# Mutating an antibody against a polymer-forming cytoskeletal protein

Target, the polymer-forming cytoskeletal protein of Candidatus Pelagibacteraceae: MVNKTKSVLVSDVKIKGNITEKESIIIDGEIEGNINAEIVETFENSFVKGNIKSKETVIGGKLKGNIDSDSVHIKKTADVDGAIKQKTLSIEEGSLLTIKTEIKK

Starting antibody Fv, numbered sequentially along each chain: VH: QVQLQQSGAELSKPGASVKMSCKASGYFLTKYEMHWIKQRPGQGLEWIGYIYLSEGDTEYNQNFKDKATLTADKSSSTAYMELSSLTSEDSAVYYCARNHAFAYYWGQGTTLTVSS VL: DIQLTQSPSSLAVSAGDNVTMSCKSSQSLYSPKDRINLLAWYQQKPGQSPKLLIYWGSRRDSGVPDRFTGSGSGTDFTLTISRVQVEDLAIYYCHQLLDGSTFGGGTKLEIK

Structure prediction before any mutation:
């Protein structure tokens, strides 16, 4: 099934606690806790308070916390406050950033 | 922002094969499904199949199983579709589309004309 | 196979009118796991590729005017266009990704 390995947390979802997905998760809601998945993507209505660990991360909403990921992309709608540890980082013009970055090995 | 750039128009003869491409640029290029869709002139949209760029897994519409072959080059973020044993019924616009959040973001299309 | 039936097949309205078109699915498109409907709406203007308007049944894609509204759940879905403008001339397709990929037959909107 095309969609069995993807999870979506829509904009009215509020979760306190840690989230682990085997492959990918899309977040448009409010999360207080840590997120582990292969691919993490947040949409413009999201607010994540906590850390993200993944292979690929795309931030389109608010994040207060750290990212540990091989690939990080920050969309123009993003508001990120935290440390980013990455192999690659790309940032769209217009994003709001209070960040420190570190290349991971 | 993810963009899909498809290869140019093709003019082919019946019985030949054609291979067209769809190059993705932007973020997360290898972890999403690339779908292919056929649209004959003045007709609706018909799903052909998909390929998972990172692993090469495919699924086909049964009607296209013996017509289309989907492949990918992960290093260049490019998906390919080969159409074999062409007939006039294969004349159409072929779209690639990225499945993102259970919806399609579309390429510009590749027009195939099969004429004697 | 999941089949999608769109109605009407075509309609013609005056600029400024409100329009509603229907998409009915042979099976429920609701995902209890994700609490979304796996239905999208596309606009295809003459000579162009389809453009995403609505996904998850009712979520408007970025940059889509708020006069486009997706509603419904399960098997019955509606696209509403309020205050139709001349540039809304297009064929509108519904689409599901729950099991394979299936398109409706389209609704052609013309502006008188």
């Amino acid at each position: 099934m095309v969609n069995k390995t993807k999870s979506v947390l829509v904009s009215d979802v509020k979760i306190k606690g840690n989230i682990t997905e085997k492959e990918s998760i899309i977040i448009d809601g409010e999360i207080e806790g840590n997120i582990n998945a292969e691919i993490v993507e947040t949409f413009e209505n999201s607010f994540v308070k906590g850390n993200i660990k993944s292979k690929e991360t795309v931030i389109g909403g608010k994040l207060k916390g750290n990212i540990d990921s091989d690939s990080v992309h920050i969309k123009k709608t993003a508001d990120v406050d935290g440390a980013i540890k990455q192999k690659t980082l790309s940032i769209e013009e217009g994003s709001l950033l209070t960040i420190k970055t570190e290349i991971k090995k | 922002q993810v963009q899909l750039q498809q290869s140019g128009a093709e003019l082919s003869k019946p019985g030949a094969s054609v291979k067209m491409s769809c190059k993705a640029s932007g973020y997360f290029l290898t972890k999403y499904e690339m779908h292919w869709i056929k649209q004959r002139p003045g007709q609706g949209l018909e799903w052909i199949g998909y390929i998972y760029l990172s692993e090469g897994d495919t699924e086909y519409n049964q009607n296209f199983k013996d017509k289309a072959t989907l492949t990918a080059d992960k290093s260049s973020s490019t998906a390919y579709m080969e159409l074999s044993s062409l007939t006039s019924e294969d004349s159409a616009v072929y779209y690639c589309a990225r499945n993102h959040a259970f919806a399609y973001y579309w390429g510009q299309g590749t027009t195939l004309t099969v004429s004697s | 196979d999941i089949q999608l039936t769109q109605s009407p097949s075509s309609l013609a309205v005056s600029a400024g009118d409100n329009v509603t078109m229907s998409c009915k699915s042979s099976q429920s498109l609701y995902s209890p796991k994700d609490r979304i409907n796996l239905l999208a709406w596309y606009q295809q203007k003459p000579g162009q590729s389809p453009k995403l308007l609505i996904y998850w049944g009712s979520r408007r894609d970025s940059g889509v005017p708020d006069r486009f509204t997706g509603s419904g759940s399960g098997t019955d879905f509606t696209l509403t266009i309020s205050r139709v403008q001349v540039e809304d001339l297009a064929i509108y397709y519904c689409h599901q990704l729950l099991d394979g990929s299936t398109f409706g037959g389209g609704t052609k909107l013309e502006i008188k």

All structures and effects on binding here are computed predictions, not measurements.

## Heavy-chain Y27D+N99R, light-chain Y55D+R59K

Determine whether predicted binding rises after these mutations. No, it falls sharply, and the starting design remains the parent sequence.

The variant cannot be placed reliably. Aspartates replace heavy-chain Tyr27, which lies against target Val58 and His73, and light-chain Tyr55, against target Phe43. Charge probably suits these surfaces poorly, though no mutation is tested separately.

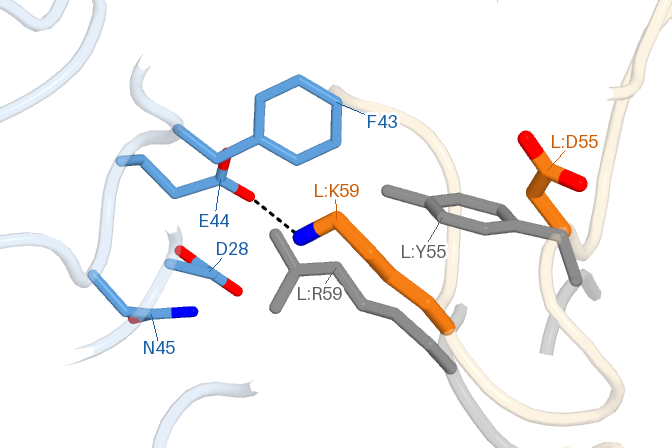
Light-chain Y55D+R59K near target Asp28 and Phe43, with old side chains gray, new ones orange and target residues blue. Here and below, any dashes link polar atoms that lie close in one sampled model; a bond that most other predictions lack is treated as absent in the text.

## Heavy-chain Y32F, light-chain D34R+W56N+D99F

If I introduce this set, does predicted binding go down? Yes, it drops steeply, and the set is discarded.

No dependable complex emerges. One plausible cause lies in light-chain CDR-L2, where small, polar asparagine is unlikely to cover target Val8, Val10, Ile26 and Phe43 as Trp56 does.

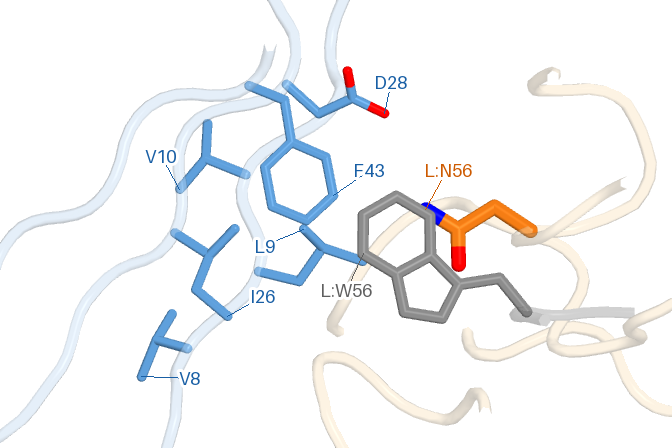
Light-chain W56N beside target Val8, Val10, Ile26 and Phe43.

## Heavy-chain E33Y+S54K+N99E, light-chain D34N

Up, down, or flat: predicted binding after this step? Up, and this becomes the parent sequence.

Heavy-chain Lys54 and Glu99 form new salt bridges with target Glu38 and Lys6, respectively. Heavy-chain Tyr33 rests on target Lys6, whereas the old glutamate meets Val2. Light-chain Asn34 keeps aspartate's hydrogen bond to the target Val8 backbone and also touches Ser7. Complementary charges probably help, but the gain belongs to the whole set.

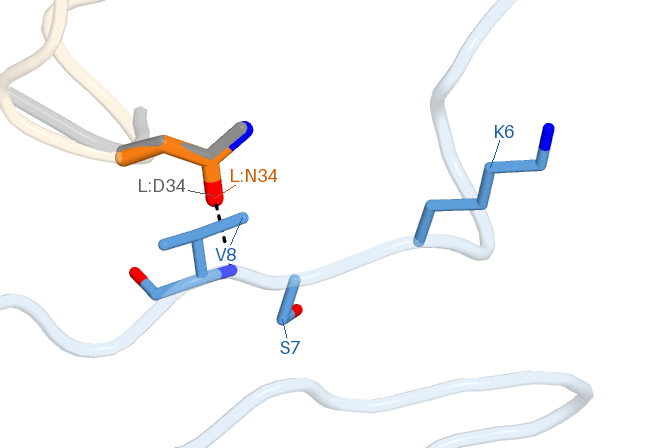
Light-chain D34N beside target Lys6, Ser7 and Val8.

## Heavy-chain K31Y

Determine whether modelled binding rises after K31Y. Yes, it rises, and the mutation is carried forward.

This CDR-H1 position gives up a salt bridge to target Glu38, keeps Ile39 and gains Lys55. A ring against those hydrocarbon surfaces seems worth more than the bridge, perhaps because heavy-chain Lys54 already pairs with that glutamate.

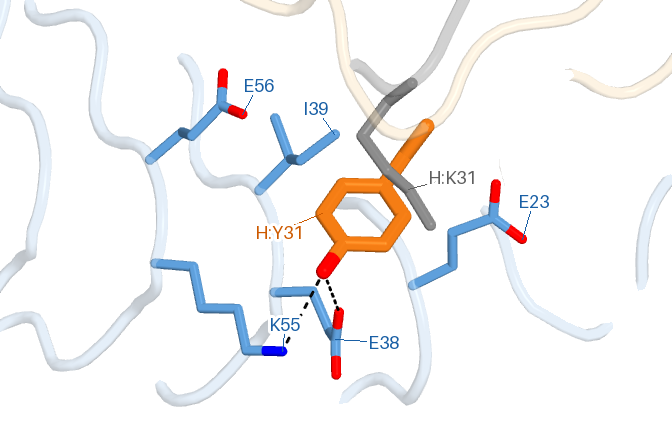
Heavy-chain K31Y near target Glu38, Ile39 and Lys55.

## Heavy-chain L29G+A101L, light-chain Y55E+L98R

If I make these mutations, does computed binding go down? Yes, a long way, so the parent sequence stands.

Heavy-chain Leu101 reaches target Phe43, but glutamate at light-chain framework position 55 loses tyrosine's contact with it. Light-chain Trp56 also leaves target Ile26. Both acids tried at position 55 accompany large losses, suggesting that its ring matters.

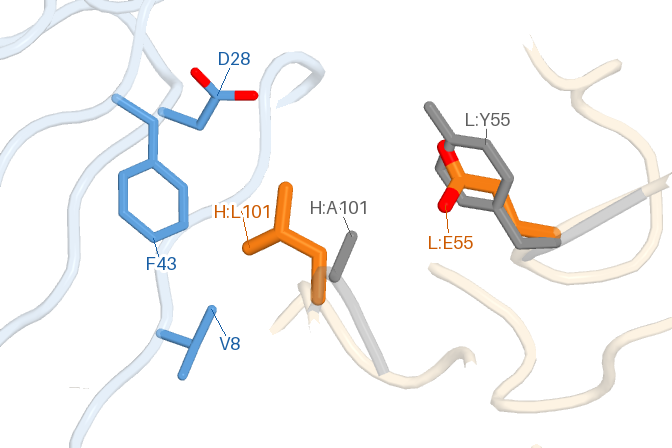
Heavy-chain A101L and light-chain Y55E near target Phe43, with the old binder laid onto the new pose.

## Heavy-chain T30N+Y33A, light-chain N34Y+R35K

Up, down, or flat: expected binding with this set? Far down, and none of it is kept.

The heavy-chain mutations remove a hydrogen bond to target Glu56 and packing against Lys6. Light-chain Lys35, although still positive, loses arginine's salt bridge to target Asp12, possibly through shorter reach. Light-chain Tyr34 spreads along target residues 6 to 8, apparently without compensating.

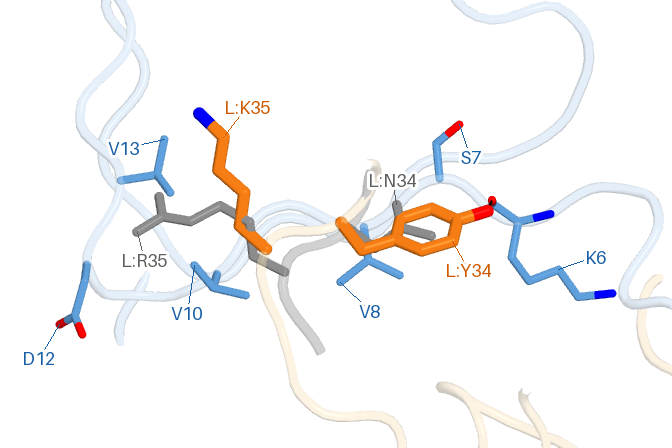
Light-chain N34Y+R35K near target Lys6, Val8 and Asp12.

## Light-chain L98Y

Determine whether predicted binding rises after L98Y. No, it stays about flat, and leucine remains.

This CDR-L3 leucine only grazes target Met1, and tyrosine finds no lasting partner, so little seems to be at stake.

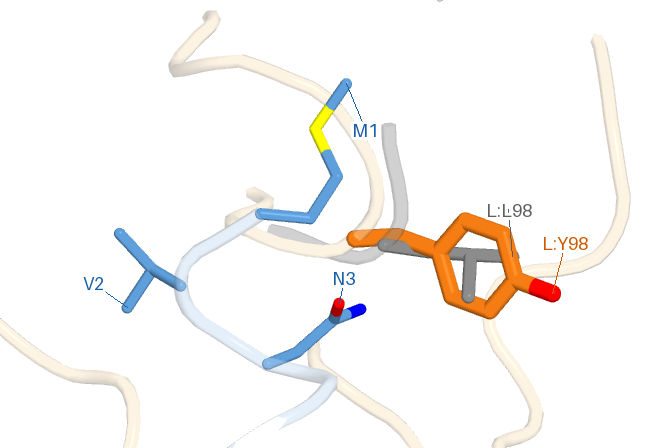
Light-chain L98Y near target Met1, Val2 and Asn3.

## Heavy-chain Y27N+F28K, light-chain W56Y

If I introduce these three, does modelled binding go down? Yes, it drops sharply, and they are set aside.

The complex becomes too uncertain to read. In the parent sequence, heavy-chain Tyr27 meets target His73, and heavy-chain Phe28 covers target Ile39, Glu56 and Val58. Removing both rings while shrinking light-chain Trp56 may sacrifice too much nonpolar surface.

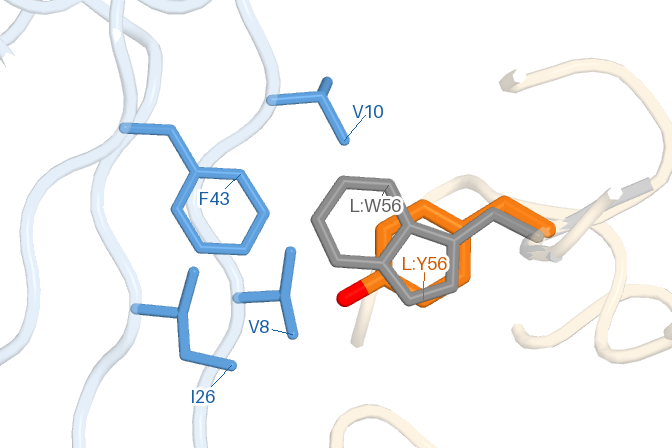
Light-chain W56Y near target Val8, Ile26 and Phe43, with the variant laid onto the earlier pose.

## Light-chain K33Y

Up, down, or flat: predicted binding after K33Y? Down, so lysine stays.

This CDR-L1 lysine hydrogen-bonds to the target backbone at Asn3, Lys4 and Lys6. Tyrosine keeps the Lys4 bond and adds others to target Ser7 and Glu21. A flexible amine presumably fits that run of backbone better than a hydroxyl on a rigid ring.

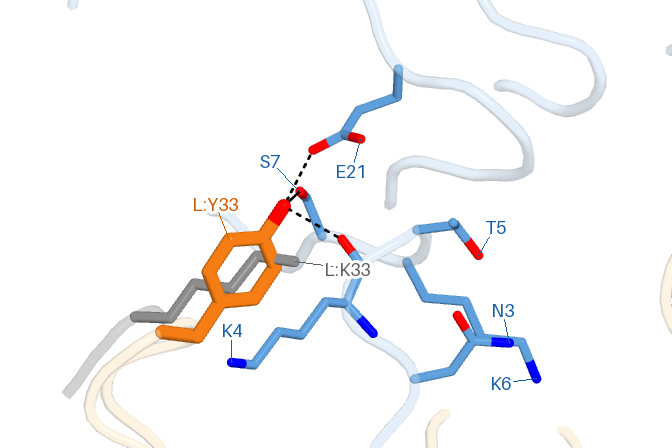
Light-chain K33Y among target Asn3, Lys4, Lys6, Ser7 and Glu21.

## Heavy-chain Y52E, light-chain K33Q+R35F

Determine whether computed binding rises after this step. No, it falls steeply, leaving the parent sequence unchanged.

None of the new residues holds the target. Light-chain Lys33's backbone bonds and Arg35's bridge to target Asp12 vanish, as does heavy-chain Glu99's bridge to target Lys6. These polar losses probably explain the fall.

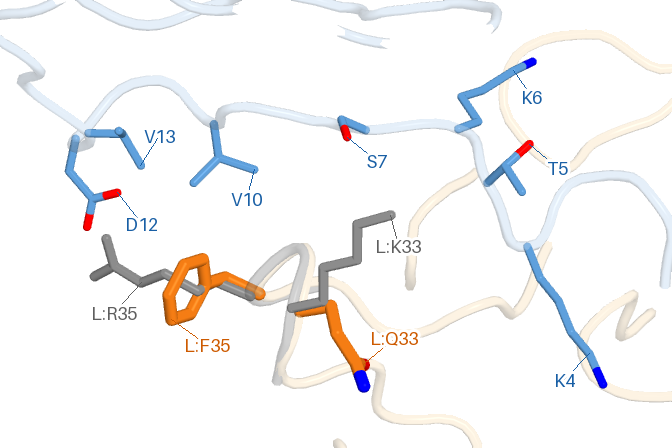
Light-chain K33Q+R35F near target Lys4, Lys6 and Asp12.

## Heavy-chain F28G

So if I introduce F28G, does predicted binding go down? No, it holds roughly steady, though the mutation is not adopted here.

Glycine gives up the ring's packing against target Ile39, Glu56 and Val58, merely brushing Glu56. That CDR-H1 packing appears dispensable.

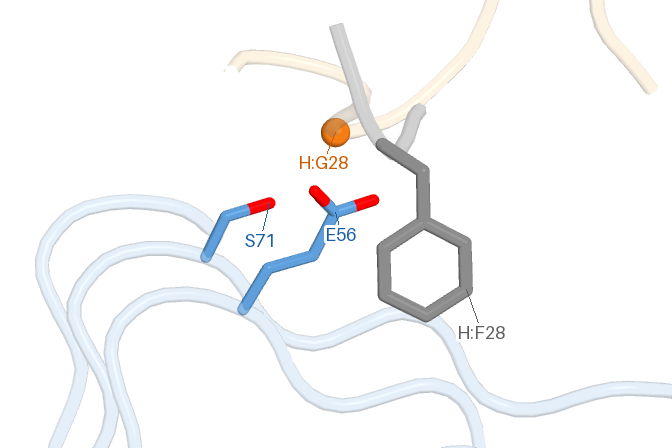
Heavy-chain F28G near target Glu56, with the old binder laid onto the new pose.

## Heavy-chain Y33F, light-chain I36M+L38F

Up, down, or flat: modelled binding after these mutations? Down, and they are dropped.

Without its hydroxyl, heavy-chain residue 33 no longer rests on target Lys6. Light-chain Met36 adds target Val10 to the existing Val8 contact, while light-chain Phe38 finds no partner. Contacts elsewhere are both gained and lost, leaving the cause unclear.

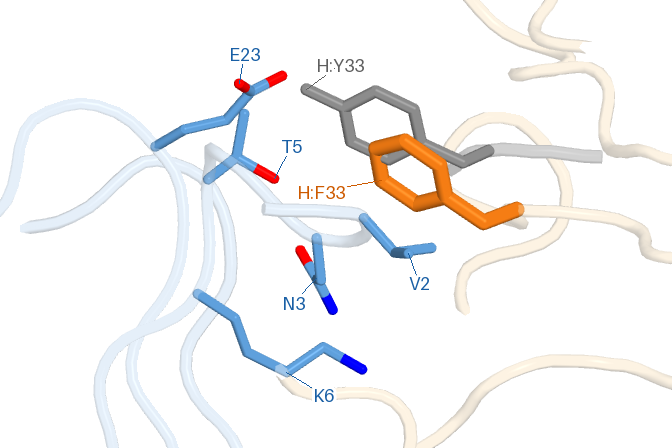
Heavy-chain Y33F near target Thr5, Lys6 and Glu23.

## Heavy-chain Y52S+Y104F, light-chain L98Y

Determine whether expected binding rises with this set. No, it is about level, and the parent sequence stays.

These positions at most skim the target, before or after. Heavy-chain Phe28 loses its packing, again at no evident cost.

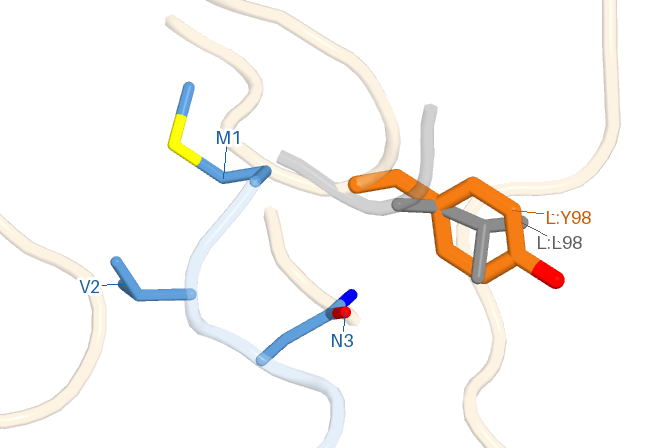
Light-chain L98Y beside target Met1, Val2 and Asn3.

## Heavy-chain Y27F

If I introduce Y27F, does computed binding go down? No, it holds about steady, and tyrosine is retained.

Phenylalanine still lies against target His73 and also meets Val58, suggesting that the hydroxyl contributes little here.

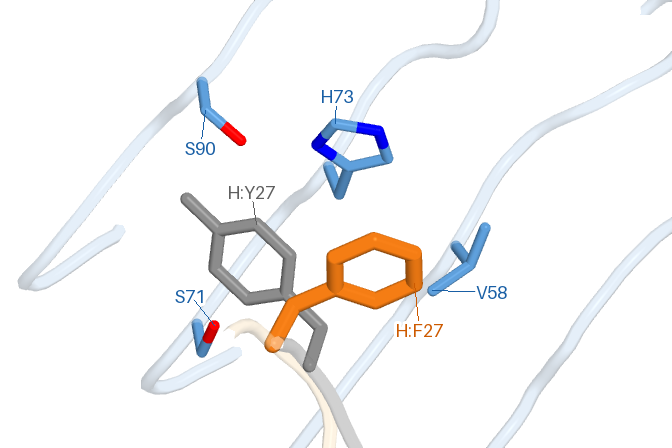
Heavy-chain Y27F beside target Val58 and His73.

## Heavy-chain F28G+Y32A, light-chain L38I

Up, down, or flat: predicted binding after this combination? Up, and all three are kept.

Heavy-chain Gly28 trades ring packing for a backbone hydrogen bond to target Glu56, while heavy-chain position 32 still makes no steady contact. Light-chain Ile38 newly meets target Val2, and heavy-chain Trp47, Glu99 and Phe102 engage target Met1. Since F28G alone is neutral, the gain probably needs at least one companion mutation, perhaps to seat the target's N-terminus.

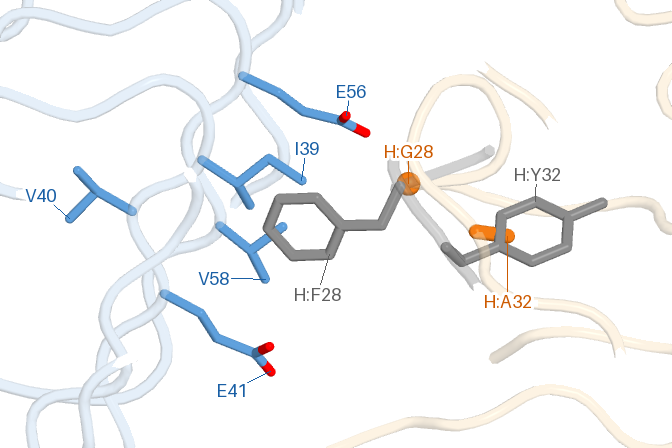
Heavy-chain F28G+Y32A near target Ile39, Glu41, Glu56 and Val58.

## What this target wants from a binder

The best design, predicted to bind far better than the start, carries heavy-chain F28G+K31Y+Y32A+E33Y+S54K+N99E and light-chain D34N+L38I.

Its sequence: VH: QVQLQQSGAELSKPGASVKMSCKASGYGLTYAYMHWIKQRPGQGLEWIGYIYLKEGDTEYNQNFKDKATLTADKSSSTAYMELSSLTSEDSAVYYCAREHAFAYYWGQGTTLTVSS VL: DIQLTQSPSSLAVSAGDNVTMSCKSSQSLYSPKNRINILAWYQQKPGQSPKLLIYWGSRRDSGVPDRFTGSGSGTDFTLTISRVQVEDLAIYYCHQLLDGSTFGGGTKLEIK

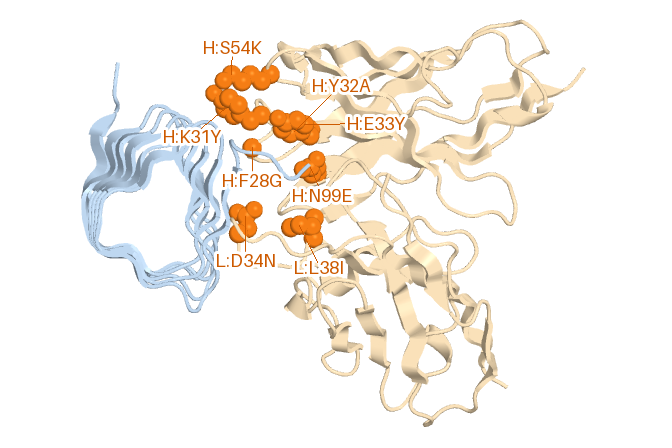
The final complex, with the target pale blue, the binder pale orange and side chains that differ from the start as orange spheres.

The predictions favor aromatic rings over the target's strands: light-chain Tyr55 and Trp56 on the patch formed by target Val8, Ile26 and Phe43, heavy-chain Tyr31 on target Ile39, and tyrosine or phenylalanine at heavy-chain position 27 against target Val58 and His73.

They also favor well-matched polar partners: light-chain Lys33 for the target's N-terminal backbone, light-chain Arg35 for target Asp12, heavy-chain Lys54 for target Glu38, and heavy-chain Glu99, alongside Tyr33, for target Lys6. Nonpolar surroundings for target Met1 and Val2 appear helpful too.

The predictions argue against replacing light-chain Lys33. With less certainty, because the mutations come in groups, they also discourage acids at light-chain position 55, smaller residues for light-chain Trp56, and giving up light-chain Arg35 or heavy-chain Tyr33.